Nanobody variants against a Wilnyevirus SPOR domain-containing protein

The target was a SPOR domain-containing protein from Wilnyevirus, possibly a single domain of it, and the binder was a 126-residue nanobody (VHH).

Target sequence: MASQYLKVVTSGKYYADSFFEYFYTFETTNPANTWVAAGVKSSVNYVVSPNFSTQDEAERYLEKLLK

Starting nanobody: QVQLVESGGGLVQAGGSLRLSCAASGRTSSIKSMGWFRQAQGKEREFVATILLINGYPYYTNSVKGRFTISRDDATNTVYLQMNSLKPEDTAIYYCAASSRRYFSGYYDASKYDYWGQGTQVTVSS

The two are predicted to dock like this:
Amino acid sequence: MASQYLKVVTSGKYYADSFFEYFYTFETTNPANTWVAAGVKSSVNYVVSPNFSTQDEAERYLEKLLK
Amino acid sequence: QVQLVESGGGLVQAGGSLRLSCAASGRTSSIKSMGWFRQAQGKEREFVATILLINGYPYYTNSVKGRFTISRDDATNTVYLQMNSLKPEDTAIYYCAASSRRYFSGYYDASKYDYWGQGTQVTVSS
């Protein structure tokens, strides 16, 4: 399949999904009780999702984003 | 080829603790996450916990949060599951699983895991 481009929320810039080494979901510490999905490059998180109040929402978002 | 070997299962009274270990050997550099699933008699295998090997980030099913802790030892390619405050409902065969997938979506989904251990029995008596 062709590469897709993902918008990084904090910068507004688009990156090819192949730029990232891996993706995961995590709970942010600021704000607390908030979950996001990110692509990672060179140990830097690039948030690619809105904020979610549950881990399941962030995980489902990431699954749809990368299918 | 990757081999996973579990240890640490056994019989324990409710409220007690056990520590499971899973040692990986073989082509371990391809492994991106390791975790635990469990299967109680007559039930489907269910997700318990997994940890990303690259950054150590853990994931848990809701019923074990606050009681179980997954951890890793990168030097030995070993993952641990510290199980505290055990309940009879935790009784199951616990399976170690490993995934080589680059994308860590669907970590709760057993079909995303490429390698499996033999299982170790955990029995929690009331």

The site combined a strand carrying the target's Tyr22, Phe23 and Tyr24 with a helical face bearing Gln55, Glu59, Leu62, Glu63 and Leu66. The nanobody met it with CDR2 and CDR3. Numbering is sequential along each chain and follows no antibody scheme. All structures and binding outcomes were computed, not measured. Each variant was made from the parent, the best design up to that point, and compared with it.

1. Tyr59→Val in CDR2 amounted to a downgrade in predicted binding. The tyrosine had hydrogen-bonded to the backbone of target Thr25 and rested against target Gln55. With valine, no reliable complex emerged, perhaps because it is short and has no hydroxyl.

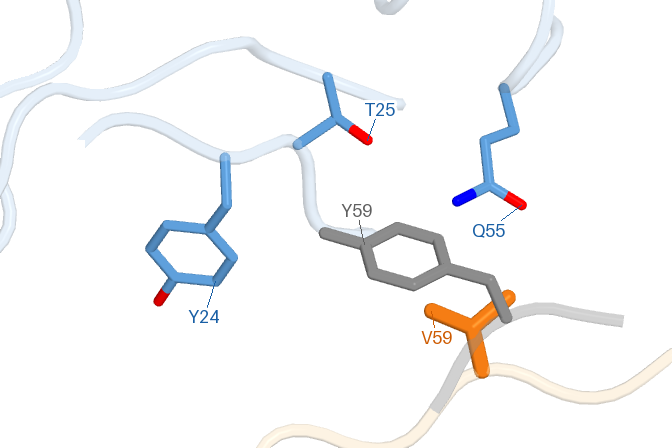
Tyr59→Val near target Tyr24, Thr25 and Gln55, with the old side chain gray, the new one orange and target residues blue. Only one of the repeated predictions is pictured each time, with dashes for its possible hydrogen bonds; a bond that most other predictions lack is treated as absent in the text.

2. In silico, Ser105→Ile in CDR3 raised affinity. Serine had touched the target's Leu62 and Glu63, and isoleucine also reached Leu66, probably covering the greasy helix face better. Binder Tyr103 gained a hydrogen bond to target Asp17, while binder Phe104 lost its backbone bond to target Phe23. This variant became the parent.

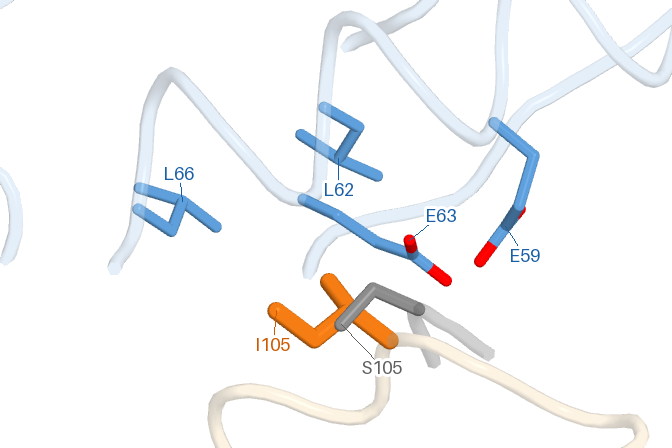
Ser105→Ile beside target Leu62, Glu63 and Leu66.

3. The Ile54→Gly variant's predicted affinity increased. Glycine gave up most of isoleucine's contact with target Tyr22, but the neighboring binder Asn55 now lay against that ring and added a backbone hydrogen bond to the residue. Binder Arg102 also formed a salt bridge with target Asp17. Removing bulk may have let CDR2 settle closer, and the glycine was kept.

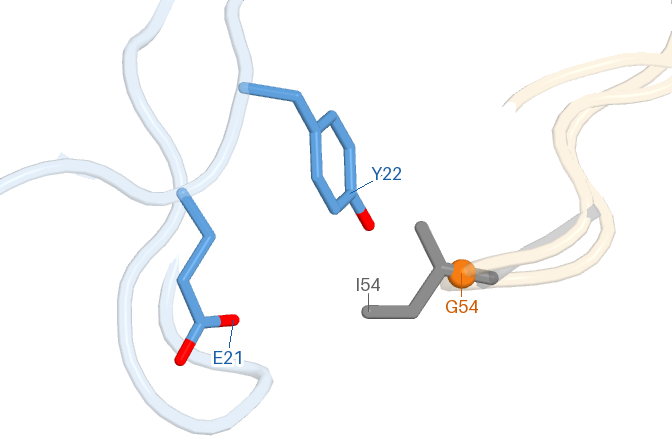
Ile54→Gly beside target Glu21 and Tyr22.

4. The Leu52→Arg + Tyr107→Ser variant's modelled binding fell far below the parent's, with no dependable pose. Leu52 had covered the target's Tyr22 and Tyr24, and Tyr107 had lain against and hydrogen-bonded to target Gln55. Either a charge on the aromatic patch or the missing ring could have been responsible.

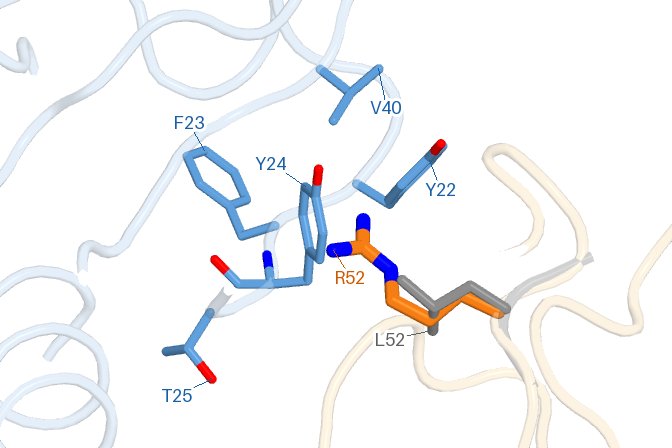
Leu52→Arg laid onto the parent's pose, near target Tyr22, Tyr24 and Val40.

5. Next came Tyr57→Glu + Arg102→Phe, which greatly worsened predicted binding and left the placement uncertain. Tyr57 had sat on the target's Tyr24 and Phe26 and bonded to its Glu27 backbone. Arg102 had paired with target Asp17 and bonded to the backbone there and at Phe20 and Glu21. Neither replacement had the chemistry to repeat these roles, and their effects could not be separated.

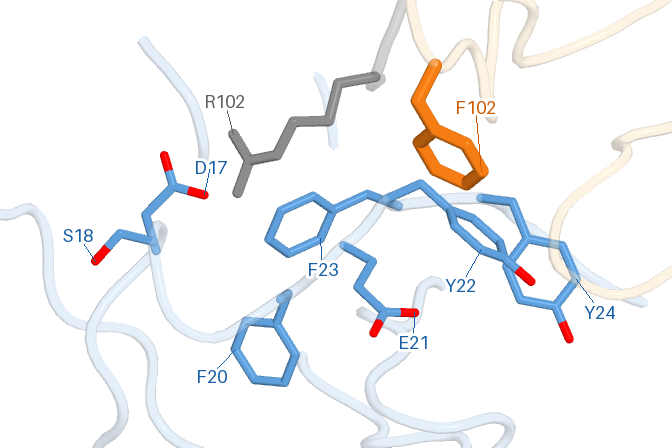
Arg102→Phe laid onto the parent's pose, near target Asp17, Phe20 and Glu21.

6. Leu52→Ile + Phe104→Ile was a large upgrade in computed binding. Ile52 still covered the target's Tyr22 and Tyr24. Ile104 touched both rings, where phenylalanine had touched only Tyr24, and retained the parent's backbone bond to target Phe23. Binder Tyr103 picked up target Leu62 and Leu65. Branched aliphatic side chains apparently suited this patch, though neither substitution was tested alone. Both were carried forward.

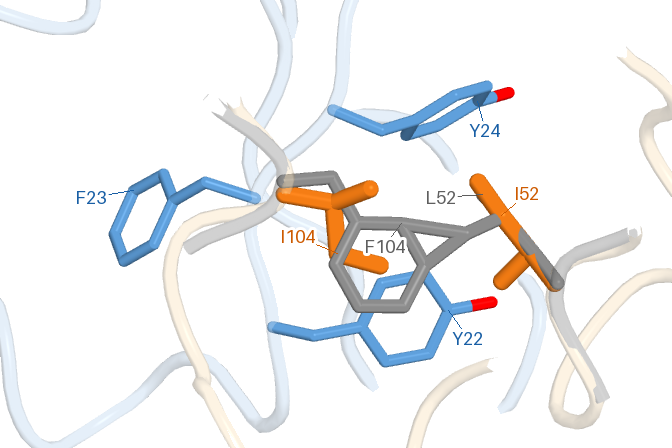
Leu52→Ile + Phe104→Ile against target Tyr22, Phe23 and Tyr24.

7. In silico, Gly54→Pro + Tyr103→Arg lowered affinity sharply. Proline touched target Tyr22, but binder Asn55 lost its backbone bond there. Arg103 made a salt bridge with target Asp17 and stayed on Leu66, yet abandoned Phe23, Leu62 and Leu65. Binder Ile104 also left both target tyrosines. The new charge pair seemingly could not offset these losses.

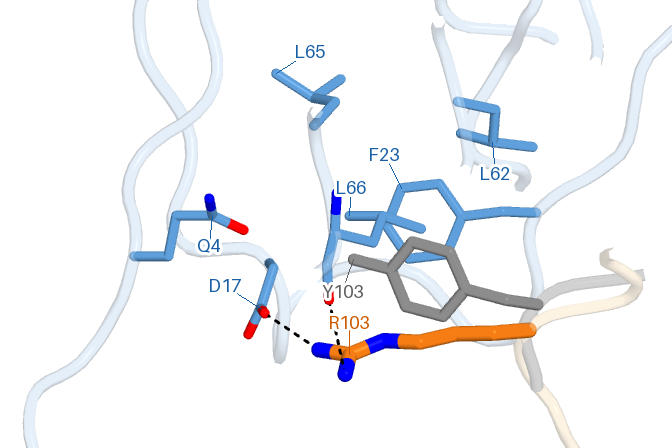
Tyr103→Arg among target Asp17, Phe23, Leu62, Leu65 and Leu66.

8. The Tyr59→Arg + Ile104→Thr variant's predicted affinity decreased greatly, and no trustworthy pose remained. The substitutions removed the hydroxyl that had reached the target's Thr25 backbone and put a smaller, polar group beside its Tyr22 and Tyr24. Either could have hurt, and the result agreed with variant 1 in favoring tyrosine at binder position 59.

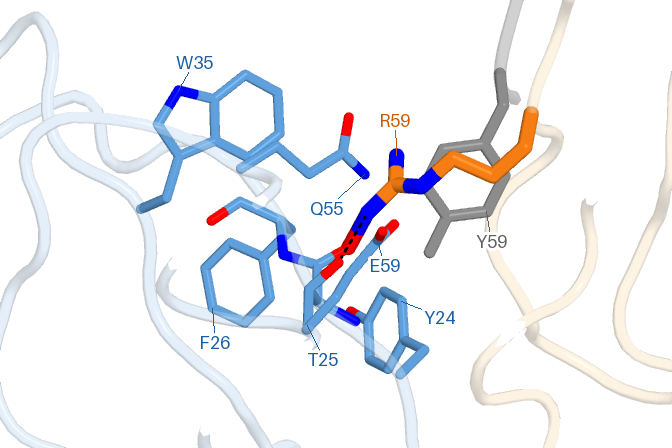
Tyr59→Arg near target Thr25, Trp35 and Gln55.

9. The Tyr103→Ile variant's computed binding lagged far behind the parent's, without a convincing complex. Tyrosine had spanned the target's Phe23, Leu62, Leu65 and Leu66 and hydrogen-bonded to Asp17. In this parent, the shorter side chain may have left CDR3 with too little hold.

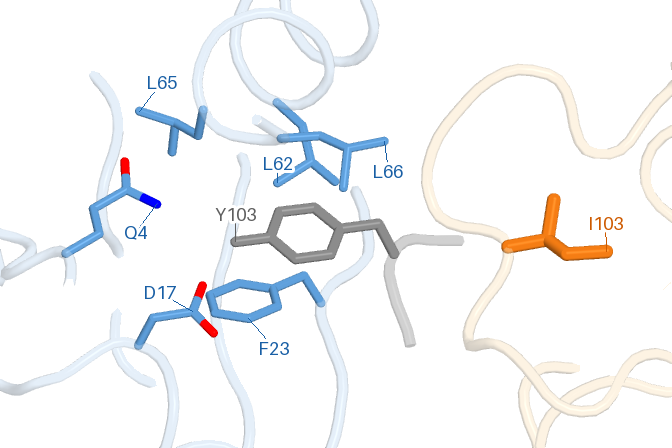
Tyr103→Ile laid onto the parent's pose, near target Asp17, Phe23, Leu62 and Leu66.

10. Tyr107→Asp followed, and it made predicted binding much worse. The tyrosine's ring contact and hydrogen bond with target Gln55 vanished, and aspartate found no stable partner. Binder Asn55 also loosened from target Tyr22. A short carboxylate near target Glu59 was probably repelled as well as unable to replace the ring.

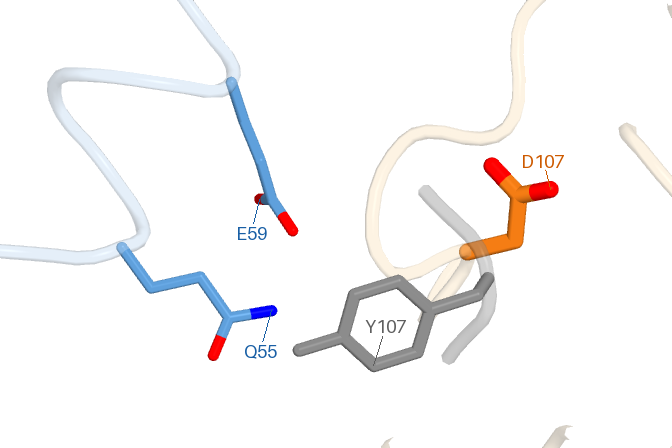
Tyr107→Asp near target Gln55 and Glu59.

11. Arg102→Lys + Ile104→Leu proved a major downgrade in modelled binding. Lysine kept the bonds to the target backbone but lost the salt bridge to Asp17. Leucine left the target's Tyr22 and Tyr24, lost the backbone bond to Phe23 and only grazed Glu59. Conservative substitutions thus disturbed the strand contact, although the cost could not be assigned to either.

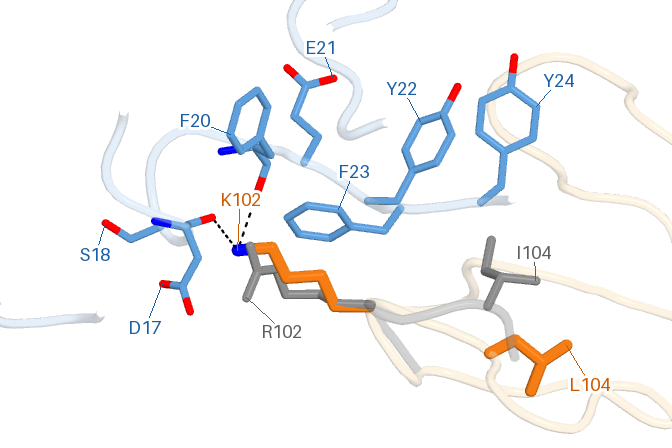
Arg102→Lys + Ile104→Leu along target Asp17, Phe20, Tyr22, Phe23 and Tyr24.

12. In silico, Tyr103→Phe + Tyr107→Phe left affinity about the same. The hydrogen bonds to target Asp17 and Gln55 disappeared, as did binder Arg102's salt bridge. Phe103 nevertheless stayed on the target's Phe23, Leu62 and Leu66, and Phe107 on Gln55. Packing therefore appeared to matter more than the hydroxyls. The parent was retained.

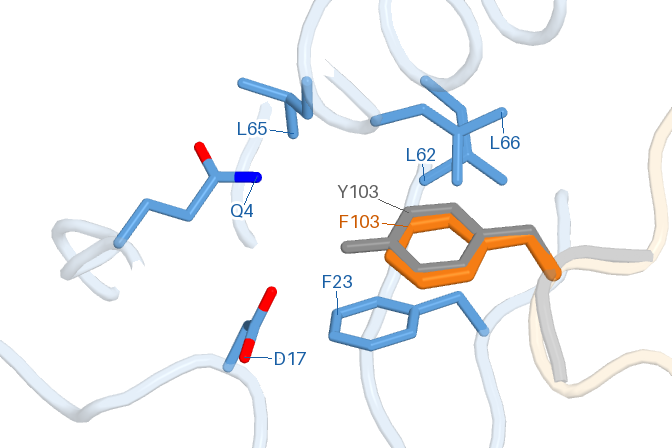
Tyr103→Phe among target Asp17, Phe23, Leu62 and Leu66.

13. The Arg102→Leu variant's predicted affinity dropped steeply, and its pose was unresolved. Leucine could neither pair with target Asp17 nor donate side-chain hydrogen bonds to the backbone of Asp17 and Phe20. Since variant 12 had tolerated losing the salt bridge, those backbone bonds were probably the greater loss.

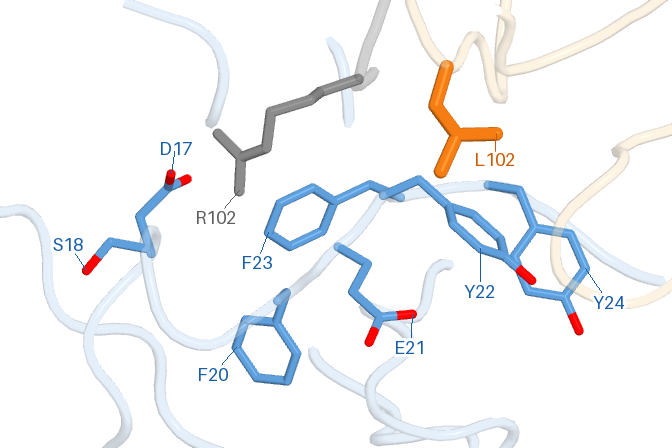
Arg102→Leu laid onto the parent's pose, near target Asp17, Phe20 and Phe23.

14. The Asn55→Val variant's modelled binding paralleled the parent's. Valine gave up side-chain hydrogen bonds to the target's Tyr22 and Tyr24 but kept the backbone bond to Tyr22. It nestled against both rings, Val40 and Ser43, apparently an even trade of polar for nonpolar contact. Asparagine was retained.

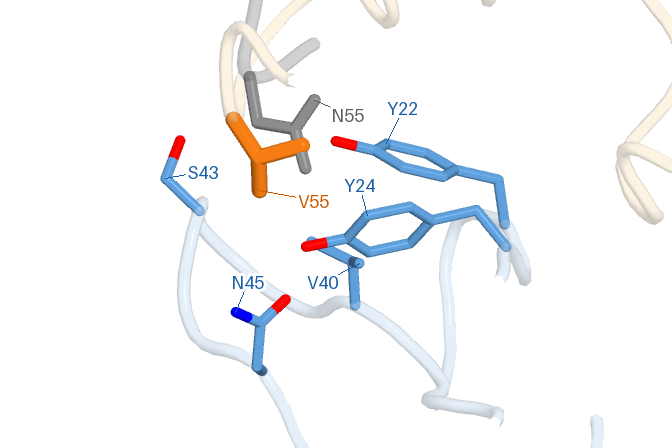
Asn55→Val among target Tyr22, Tyr24, Val40 and Ser43.

15. Then came Gly54→Ile + Tyr107→Pro, which markedly worsened predicted binding. Isoleucine regained contact with target Tyr22, while binder Asn55 lost its backbone bond to that residue and its bond to Tyr24, partly reversing variant 3. Pro107 touched target Glu59 in place of Gln55. Both substitutions plausibly contributed.

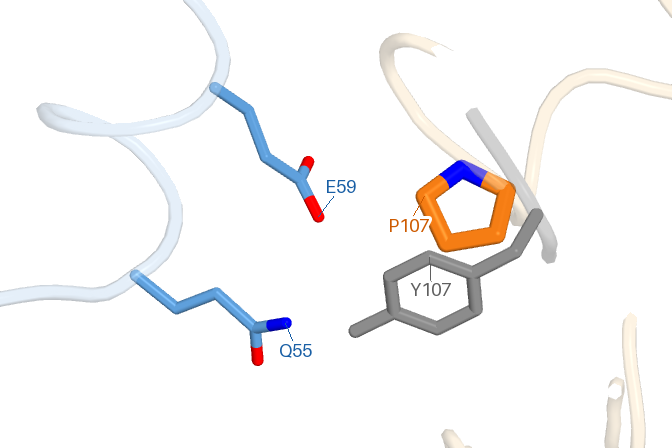
Tyr107→Pro near target Gln55 and Glu59.

16. Gly106→Thr was a large downgrade in computed binding. Glycine's backbone had hydrogen-bonded to target Glu59, whereas threonine lost that bond and only brushed Glu63. Binder Tyr103 also lost target Asp17 and Leu62. Branching close to the backbone may have displaced the loop while offering the glutamates little in return.

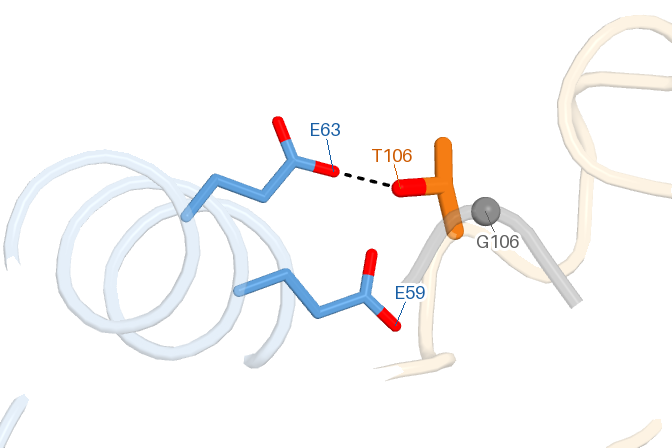
Gly106→Thr beside target Glu59 and Glu63.

17. In silico, Ile52→Arg lowered affinity greatly and yielded no credible pose. Isoleucine had rested on the target's Tyr22 and Tyr24, where a long, charged side chain probably fitted poorly. This suggested that arginine alone could have accounted for the loss in variant 4.

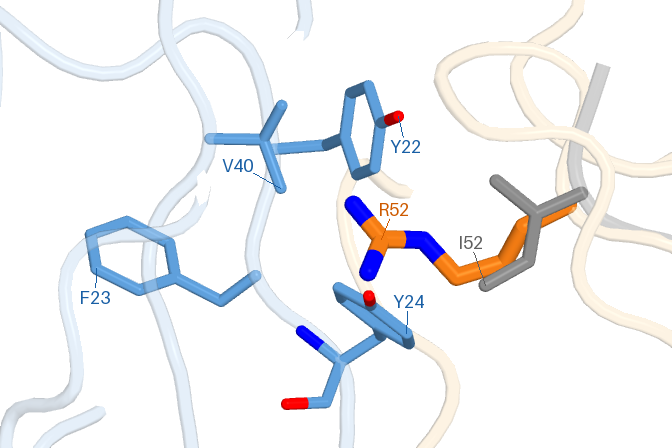
Ile52→Arg laid onto the parent's pose, near target Tyr22, Tyr24 and Val40.

18. The Tyr103→Ile + Gly106→Arg variant's predicted affinity increased. Ile103 kept only the target's Leu62 and Leu66, and binder Arg102 lost its salt bridge. Arg106, however, preserved the backbone bond to target Glu59 and added a salt bridge to Glu63. Because Tyr103→Ile alone had fared badly in the same parent, arginine evidently made the difference, perhaps by anchoring CDR3 to the acidic helix. It was never tested with Tyr103. Both substitutions were kept.

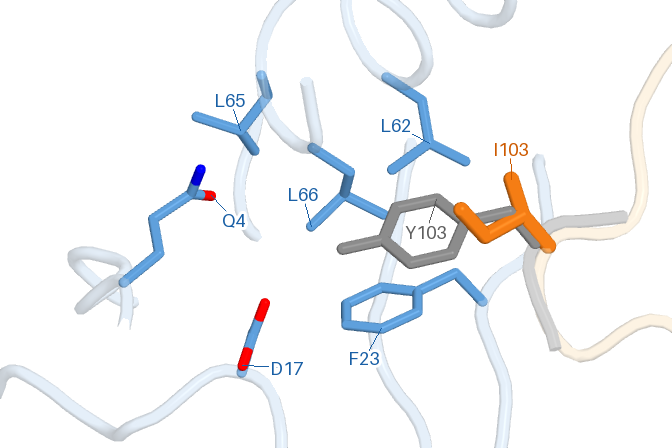
Tyr103→Ile near target Phe23, Leu62 and Leu66.

Variant 18 was the best design overall, with a confidently modelled interface and far better predicted binding than the start. It carried Leu52→Ile + Ile54→Gly + Tyr103→Ile + Phe104→Ile + Ser105→Ile + Gly106→Arg.

Final nanobody: QVQLVESGGGLVQAGGSLRLSCAASGRTSSIKSMGWFRQAQGKEREFVATIILGNGYPYYTNSVKGRFTISRDDATNTVYLQMNSLKPEDTAIYYCAASSRRIIIRYYDASKYDYWGQGTQVTVSS

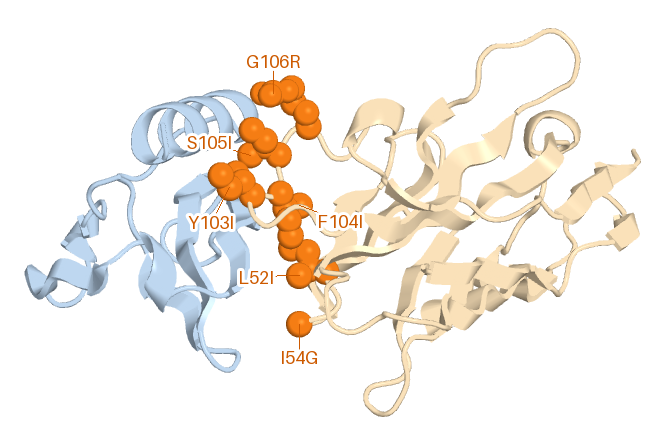
The final complex, with the target pale blue, the binder pale orange and side chains that differ from the start as orange spheres.

Along the target's strand, the predictions favored isoleucines at binder positions 52 and 104 over target Tyr22 and Tyr24, with glycine at 54 and asparagine or valine at 55. Binder Tyr57, Tyr59 and Arg102 supplied hydrogen bonds to the target backbone, and no variant replacing them held up. On the helix side, the predictions favored isoleucine at binder position 105, arginine at 106 facing target Glu63, and an aromatic ring at 107 against target Gln55. Binder position 103 called for a hydrophobic group on the target's leucines, either an aromatic ring or, when accompanied by Arg106, isoleucine. The predictions disfavored arginine at binder position 52, bulk at 54, valine at 59, nonpolar residues at 102, threonine at 106 and aspartate at 107.